# Nanobody substitutions against a YjgA family protein

The target was a ribosome-associated YjgA family protein from Gammaproteobacteria.

Target sequence: MNLTKTNLTKVPLDDSLLEAVELAQRLQKEARRRQLQYIGKLLRGIDVEPIREALDKIENKHNQQQAILQKLEILRDELIEQGDTALTDLLNDYPAADRQQLRNLIRMAQKEKAQNKPLKAYREIYQVLKDLILSD

Starting nanobody, numbered sequentially along the chain: QVQLVESGGGLVQAGGSLRLSCAASGSGSRFAYMGWYRQAPGKQRELVAAIPGGSTINYADSVKGRFTLSRDNAKNTVYLQMNSLKPEDTAVYYCNVFRFRDYWGQGTQVTVSS

Computed backbone of the complex, before any changes:
Amino acid sequence: MNLTKTNLTKVPLDDSLLEAVELAQRLQKEARRRQLQYIGKLLRGIDVEPIREALDKIENKHNQQQAILQKLEILRDELIEQGDTALTDLLNDYPAADRQQLRNLIRMAQKEKAQNKPLKAYREIYQVLKDLILSD
Amino acid sequence: QVQLVESGGGLVQAGGSLRLSCAASGSGSRFAYMGWYRQAPGKQRELVAAIPGGSTINYADSVKGRFTLSRDNAKNTVYLQMNSLKPEDTAVYYCNVFRFRDYWGQGTQVTVSS
């Protein structure tokens, strides 16, 4: 039941069921548990397949968005760990990337980590990769 | 260039099991992100399971407890063990690996009869 307000509108709930779900999201502990039991009783009286299908689409979109973020983080960590080897591989797939900019950022991120400094270059590599890969 | 070789699909009765495998080759680098997607006729491609480089494996809710994803890093191979198969699992299953960009297999058909 951890849907945003926007995603909740995508689920085909009648007014009574929508109000019950919204109340459950505001409740805690025993009150929330009892509200969820009530929602379960309401669901037995309707065709739940359209609701389940909408929830599956919302979950899938969320899972794919999380996968993109995880891929960018893995790529950044690989560049920092492997240095020029990984950078060369990146440029084979993205020849428009600025090799010197990325090499400098990678060296700075390695230095930041070694000296236990704030991770400015580390975060900047992520943004550069995001712009490079998602604009493609 | 990256090449993906998928295997293990086929026809199985409901309640049965299949094991999909996908071997990645080329480039010479280990792939940190490997996983499986599926697409049933008339539906969007959906994530089934993925290993995103850490120890946590991501599963779609519809397959949790029934499917198990594993990988063999020495072979750059990911496996999807599919147990307790249902007719709604019928789809083309696509191997996905990521390094700088997504690479997709050609797909392998899994058909679960009732």
């Amino acid at each position: 039941m951890n849907l945003t307000k926007t995603n909740l509108t995508k689920v085909p709930l009648d007014d009574s069921l929508l109000e019950a779900v919204e109340l459950a999201q505001r409740l805690q502990k025993e009150a929330r548990r009892r509200q969820l039991q009530y929602i379960g009783k309401l669901l037995r009286g309707i065709d739940v397949e359209p609701i389940r299908e909408a929830l599956d689409k919302i979950e899938n979109k969320h899972n794919q968005q999380q996968a993109i973020l995880q891929k960018l983080e893995i790529l950044r960590d690989e560049l920092i760990e492997q240095g020029d080897t990984a950078l060369t591989d990146l440029l084979n797939d993205y020849p428009a990337a600025d090799r010197q900019q990325l090499r400098n950022l990678i060296r700075m991120a390695q230095k930041e980590k070694a000296q236990n400094k704030p991770l400015k270059a580390y975060r900047e590599i992520y943004q550069v990769l995001k712009d490079l890969i998602l604009s493609d | 260039q990256v090449q993906l070789v998928e295997s293990g699909g086929g026809l199985v009765q409901a309640g049965g099991s299949l094991r999909l495998s996908c071997a990645a080759s080329g480039s010479g680098s280990r792939f940190a992100y490997m996983g499986w997607y599926r697409q049933a006729p008339g539906k969007q491609r959906e994530l089934v399971a993925a290993i995103p480089g850490g120890s946590t494996i991501n599963y779609a809710d519809s397959v949790k407890g029934r499917f198990t994803l594993s990988r063999d890093n020495a072979k750059n191979t990911v496996y999807l063990q599919m147990n307790s198969l249902k007719p709604e699992d019928t789809a083309v299953y696509y191997c996905n690996v990521f390094r700088f960009r997504d690479y997709w297999g050609q797909g392998t058909q899994v058909t679960v009869s009732s």

All structures and outcomes here come from computed predictions, and no affinity was measured.

## CDR3 and the target's charged residues

The first design, Arg99Tyr + Phe100Tyr + Arg101Tyr, came out behind the starting sequence in the prediction. Originally, Arg99 and Arg101 formed salt bridges with the target's Glu78 and Asp93, while Phe100 rested against its Leu75, Ala86 and Asp89. The variant could not be placed reliably on the target. Removing both positive charges may have hurt, but no single substitution could be blamed. The starting nanobody remained the parent sequence.

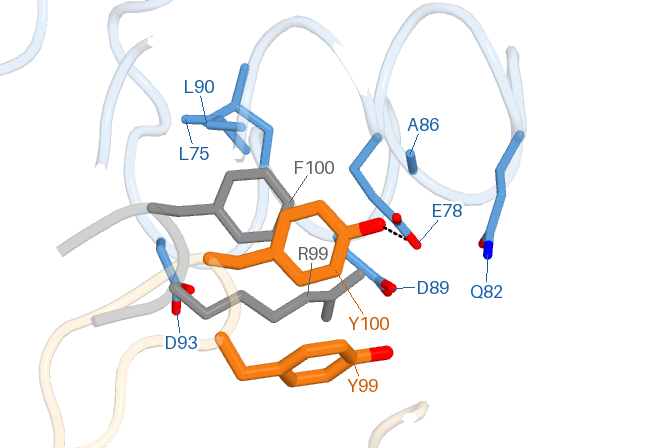
Phe100Tyr and Arg99Tyr near the target's Leu75, Glu78 and Asp89, with old side chains in gray, new ones in orange and target residues in blue. These views use one predicted model apiece and draw its polar contacts as dashes; only those that persist from model to model count as bonds in the text.

Pro52Leu + Arg99Ile + Asp102Glu was predicted to weaken binding greatly. Pro52 in CDR2 had touched the target's Gln70, and in CDR3, Arg99 and Asp102 had paired with its Glu78 and Lys71. Glutamate keeps aspartate's charge but reaches farther, which can disturb a close ion pair. With no dependable model of the complex, the three effects could not be separated.

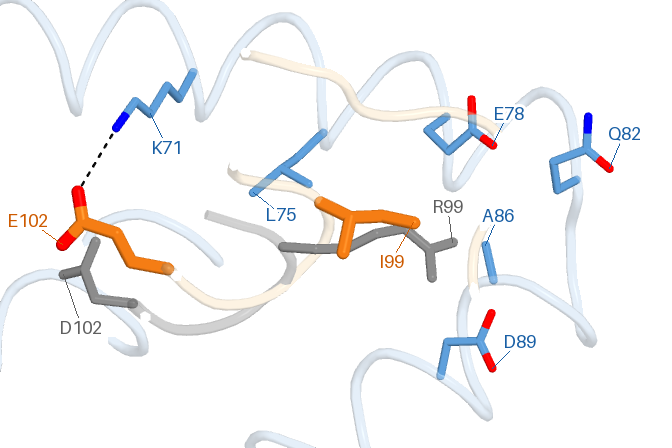
Arg99Ile and Asp102Glu, with the target's Lys71, Leu75 and Glu78.

## The loops around the target's Gln70 and Lys71

Tyr33Asp, in CDR1, came out far behind in the prediction. The tyrosine had lain against the target's Ala67, Lys71 and Ile74, and without it the binding arrangement was uncertain. An acid near a lysine can look attractive, but this patch probably needed the ring's broad nonpolar surface.

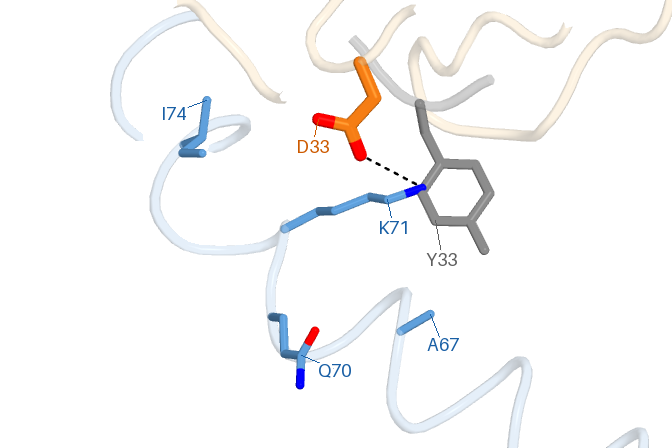
Tyr33Asp beside the target's Ala67, Gln70, Lys71 and Ile74.

Asn58Arg + Asn96Thr + Asp102Glu also fell far behind the parent sequence in the prediction. Asn58 in CDR2 had hydrogen-bonded to the target's Gln70, Asn96 in CDR3 had grazed its Lys71, and Asp102 had paired with that lysine. No trustworthy complex emerged. Asp102Glu had now appeared in two losing designs, which cast suspicion on it without isolating its effect.

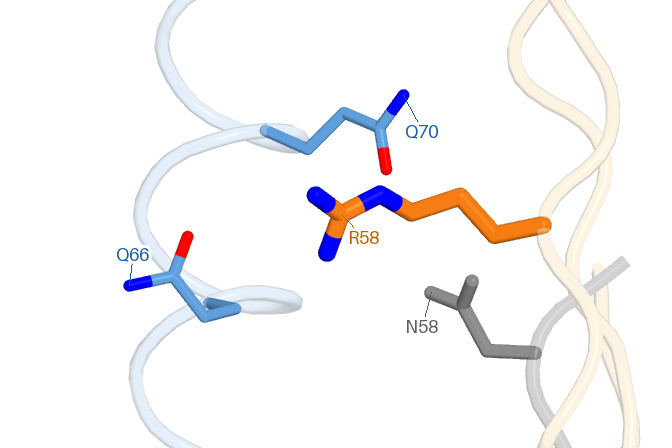
Asn58Arg near the target's Gln66 and Gln70.

## The edges of the interface

Ser29Glu left predicted binding about the same. Neither side chain at this CDR1 position made a lasting contact with the target, so the added charge apparently had little to act on. The substitution was not kept.

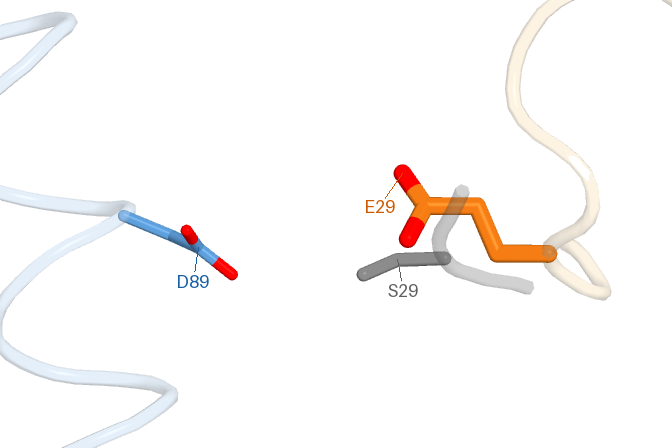
Ser29Glu, shown with the target's Asp89.

With Tyr103Leu, the design came out level in the prediction. Neither residue engaged the target consistently from this spot at the end of CDR3. Elsewhere, the binder's Arg101 gained contact with the target's Tyr94, while its Ala32 left the target's Ile74. The parent sequence stayed as it was.

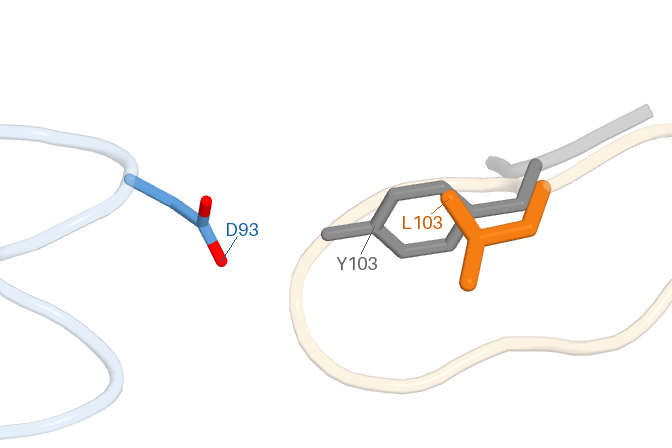
Tyr103Leu, shown with the target's Asp93.

## The helix carrying the target's Lys71, Ile74 and Glu78

Asn96His was predicted to weaken binding sharply. The asparagine had only brushed the target's Lys71, yet the histidine variant had no well-defined position on the target. So light a contact does not explain the result. The larger ring may have crowded the lysine or altered the base of CDR3.

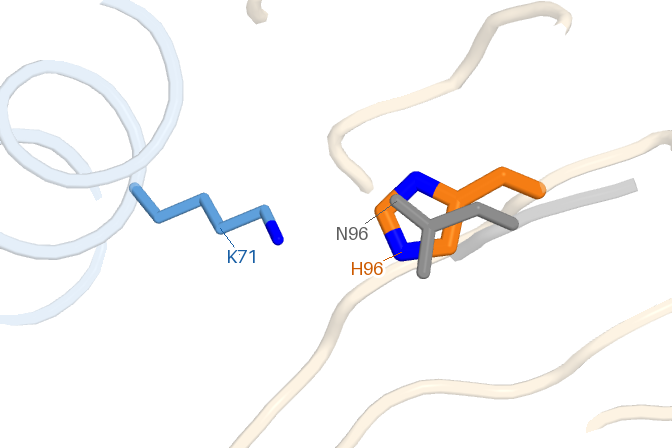
Asn96His next to the target's Lys71.

Arg99Met made no appreciable difference to predicted binding and was not retained. Methionine lay against the target's Glu78 where arginine had formed a salt bridge. That ion pair therefore seemed dispensable, at least when a long, flexible side chain took its place.

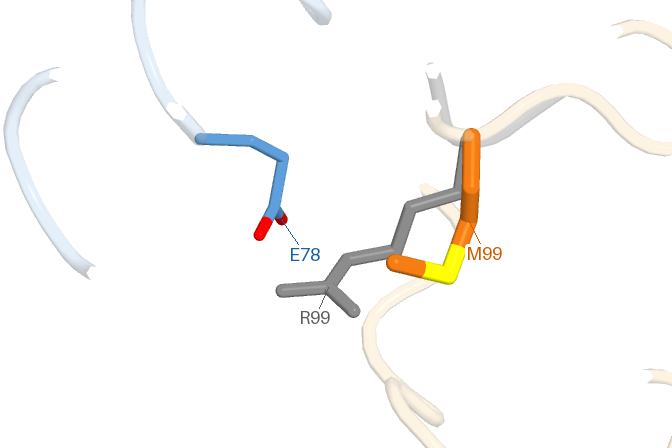
Arg99Met beside the target's Glu78, with the old binder laid onto the new pose.

Tyr33Gln came out well behind in the prediction. Glutamine replaced the ring that had covered the target's Ala67, Lys71 and Ile74, and the complex could no longer be modelled with confidence. Since a neutral side chain had now lost as heavily as aspartate, the missing aromatic surface was a likelier cause than charge.

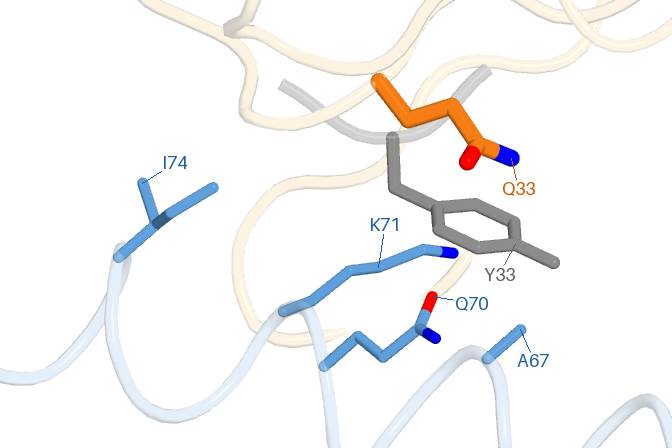
Tyr33Gln facing the target's Ala67, Gln70, Lys71 and Ile74.

For Phe98Trp, predicted binding was essentially unchanged. Both rings at this CDR3 position sat against the target's Lys71 and Leu75. There was apparently room for the larger indole, but it reached no new partner, and the parent sequence kept phenylalanine.

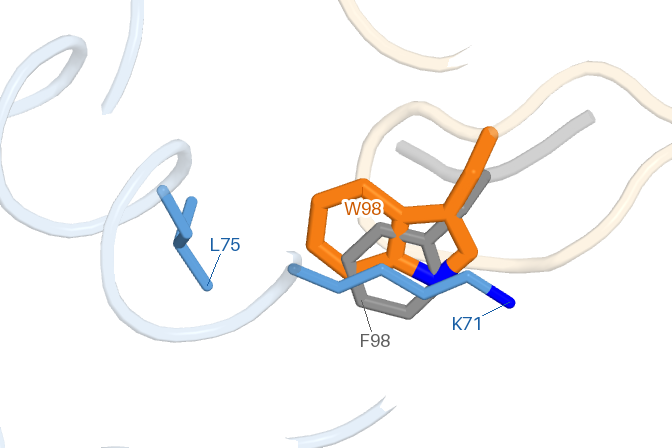
Phe98Trp against the target's Lys71 and Leu75.

Phe98Ile + Arg101Met + Tyr103Asn was predicted to weaken binding severely. It removed the ring beside the target's Lys71 and Leu75, along with the positive charge paired with its Asp93, and gave no reliable complex. Because the binder's Tyr103 had no stable contact and had tolerated leucine, the other two substitutions were the likelier causes.

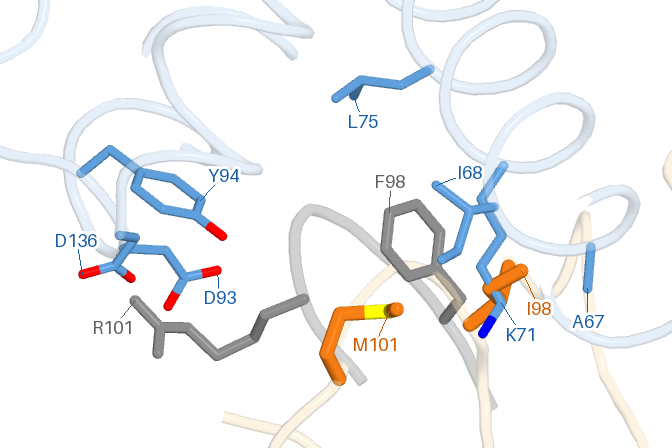
Arg101Met and Phe98Ile near the target's Lys71, Leu75, Asp93 and Tyr94, with the variant laid onto the earlier design's pose.

Tyr33Trp came out ahead in the prediction. Tryptophan kept tyrosine's contacts with the target's Ala67, Lys71 and Ile74 and also reached its Gln70, although the binder's framework residue Tyr37 lost touch with the target's Gln64. Together with the aspartate and glutamine results, this suggested that the patch rewarded a broad aromatic face. This design became the parent sequence.

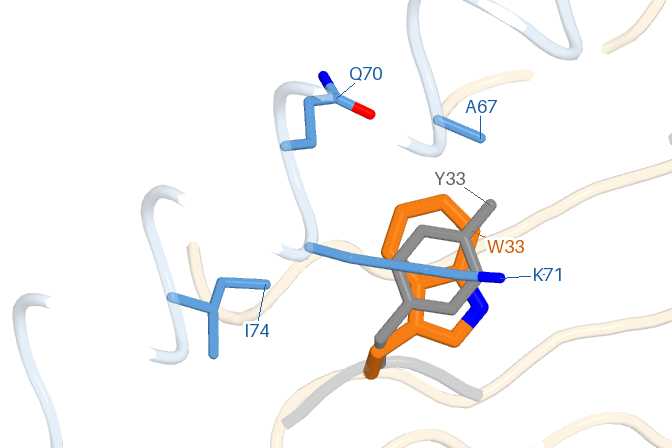
Tyr33Trp against the target's Ala67, Gln70, Lys71 and Ile74.

On that background, Asp102Arg was predicted to weaken binding substantially. Aspartate had formed a salt bridge with the target's Lys71, and the arginine variant found no convincing placement. The likely reason was that an attraction had been replaced by a bulky positive group facing another positive charge.

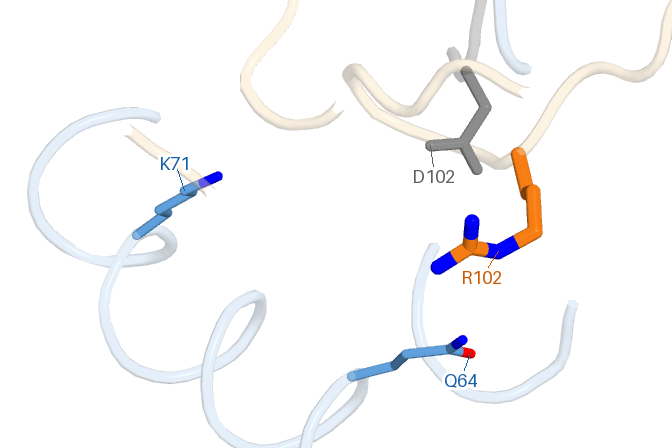
Asp102Arg near the target's Gln64 and Lys71.

## The surface around the target's Leu75

Arg30Ser + Ala32Trp + Phe100Tyr was predicted to strengthen binding, and it became the new parent sequence. Position 30 in CDR1 had no persistent contact before or after. Ala32 had touched only the target's Ile74, whereas Trp32 extended across Ile74, Leu75 and Glu78. Tyr100 lay against the target's Leu75, Ala86, Asp89 and Leu90, as Phe100 had in the preceding parent sequence, but lacked its backbone hydrogen bond to the target's Tyr94.

Other contacts shifted too. The binder's Trp33 left the target's Ile74 and hydrogen-bonded to Gln70, while the binder's Asn58 lost its own bond to that glutamine. The binder's Tyr37 regained the target's Gln64, Arg101 reached the target's Tyr94, and Arg99 drew away from the target's Glu78. Wider coverage by Trp32 may have helped, but this design alone could not assign the credit.

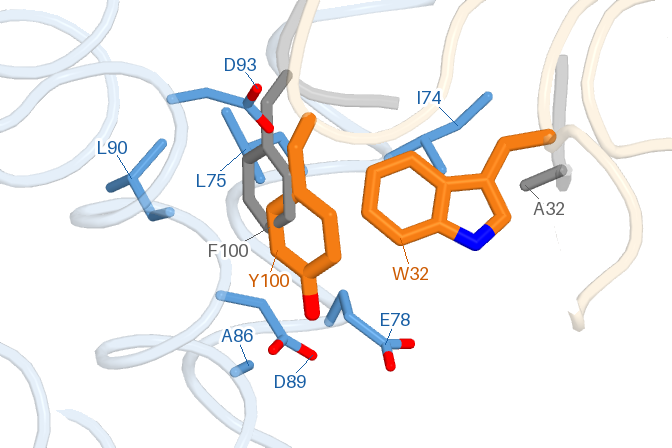
Phe100Tyr and Ala32Trp around the target's Ile74, Leu75, Glu78, Ala86, Asp89 and Leu90.

The reversal Tyr100Phe came out far behind in the prediction, so tyrosine stayed. Both rings touched the target's Leu75, Ala86, Asp89 and Leu90, and those contacts did not explain the gap. Elsewhere, the binder's Phe98 lost the target's Leu75, Arg101 lost the target's Tyr94, and the hydrogen bond to the target's Gln70 passed from Trp33 back to Asn58.

The hydroxyl thus mattered in this background, perhaps by influencing how the loops were seated. Phe100Tyr had also been part of the very first design, where the accompanying loss of both arginines, or the different CDR1, may have hidden any benefit.

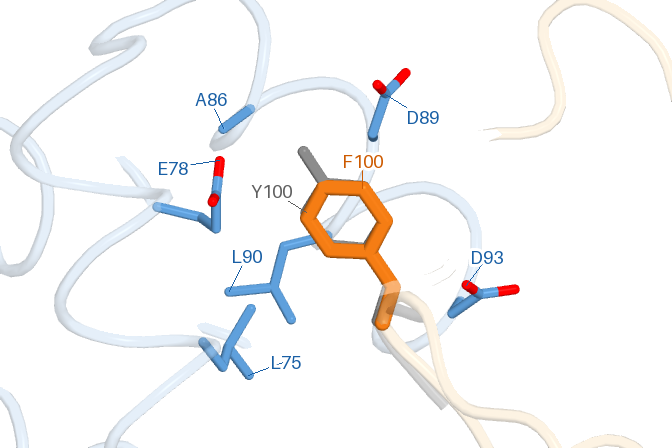
Tyr100Phe among the target's Leu75, Ala86, Asp89 and Leu90.

Pro52Gly + Phe98Pro + Tyr103Leu was predicted to weaken binding markedly, and its placement on the target was unresolved. Pro52 had rested on the target's Gln70 and Phe98 on its Lys71 and Leu75, while Tyr103 only skimmed its Asp93. Glycine loosens a backbone and proline restricts one, so loop shape may have suffered along with packing. Tyr103Leu, neutral on its own earlier, was the least likely cause.

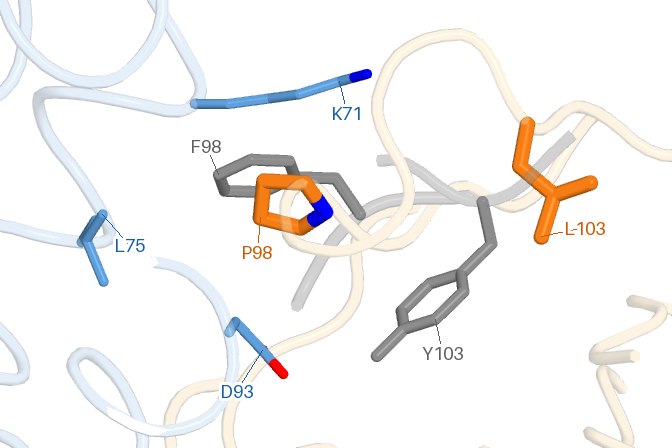
Phe98Pro and Tyr103Leu, with the target's Lys71, Leu75 and Asp93.

Asn96Trp + Phe98Ser + Arg99Leu landed far behind in the prediction. In the parent sequence, Asn96 hydrogen-bonded to the target's Lys71, Phe98 covered its Lys71 and Leu75, and Arg99 made only glancing contact with its Asp93. The variant yielded no credible complex. Added bulk at position 96 and the loss of the ring at 98 were both plausible causes, consistent with earlier designs.

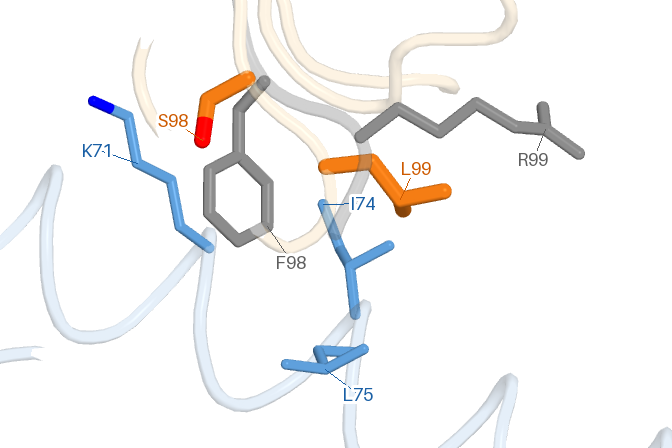
Phe98Ser and Arg99Leu near the target's Lys71, Ile74 and Leu75, with the variant laid onto the earlier design's pose.

## The whole interface

The best design carried Arg30Ser + Ala32Trp + Tyr33Trp + Phe100Tyr. It came out far ahead of the starting nanobody in the prediction, although its modelled interface was only moderately certain.

Final sequence: QVQLVESGGGLVQAGGSLRLSCAASGSGSSFWWMGWYRQAPGKQRELVAAIPGGSTINYADSVKGRFTLSRDNAKNTVYLQMNSLKPEDTAVYYCNVFRYRDYWGQGTQVTVSS

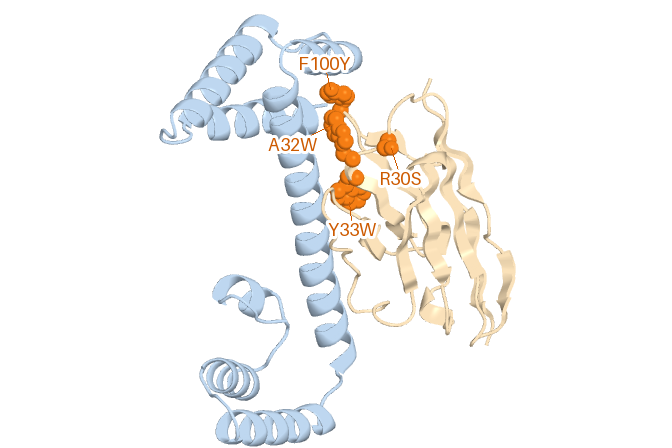
The final complex, with the target in pale blue, the binder in pale orange and the side chains that differ from the start as orange spheres.

The predictions favored aromatic coverage of the target helix running from Ala67 to Glu78. Binder position 33 did best with tryptophan and poorly with smaller polar residues. Position 98 accepted phenylalanine or tryptophan, and every design without a ring there lost, though each carried other substitutions. Tyrosine was preferred to phenylalanine at position 100 in the final background. Trp32 covered the target's Ile74, Leu75 and Glu78, but its contribution was never isolated.

Around the target's Lys71, the predictions favored the binder's short polar Asn96 and acidic Asp102, and argued against bulk at 96 or a positive charge at 102. Keeping Arg101 near the target's Asp93 and Tyr94, and Pro52 against its Gln70, looked prudent, although neither was changed alone. Binder positions 29, 99 and 103 each tolerated the single substitution tried.

Framework residues Tyr37, Arg45, Glu46, Leu47 and Asp61 met the target between Glu59 and Gln64, partly through backbone hydrogen bonds, but went untested. For this target, the predictions favored broad rings over the helix, with short, complementary side chains preserved around its Lys71.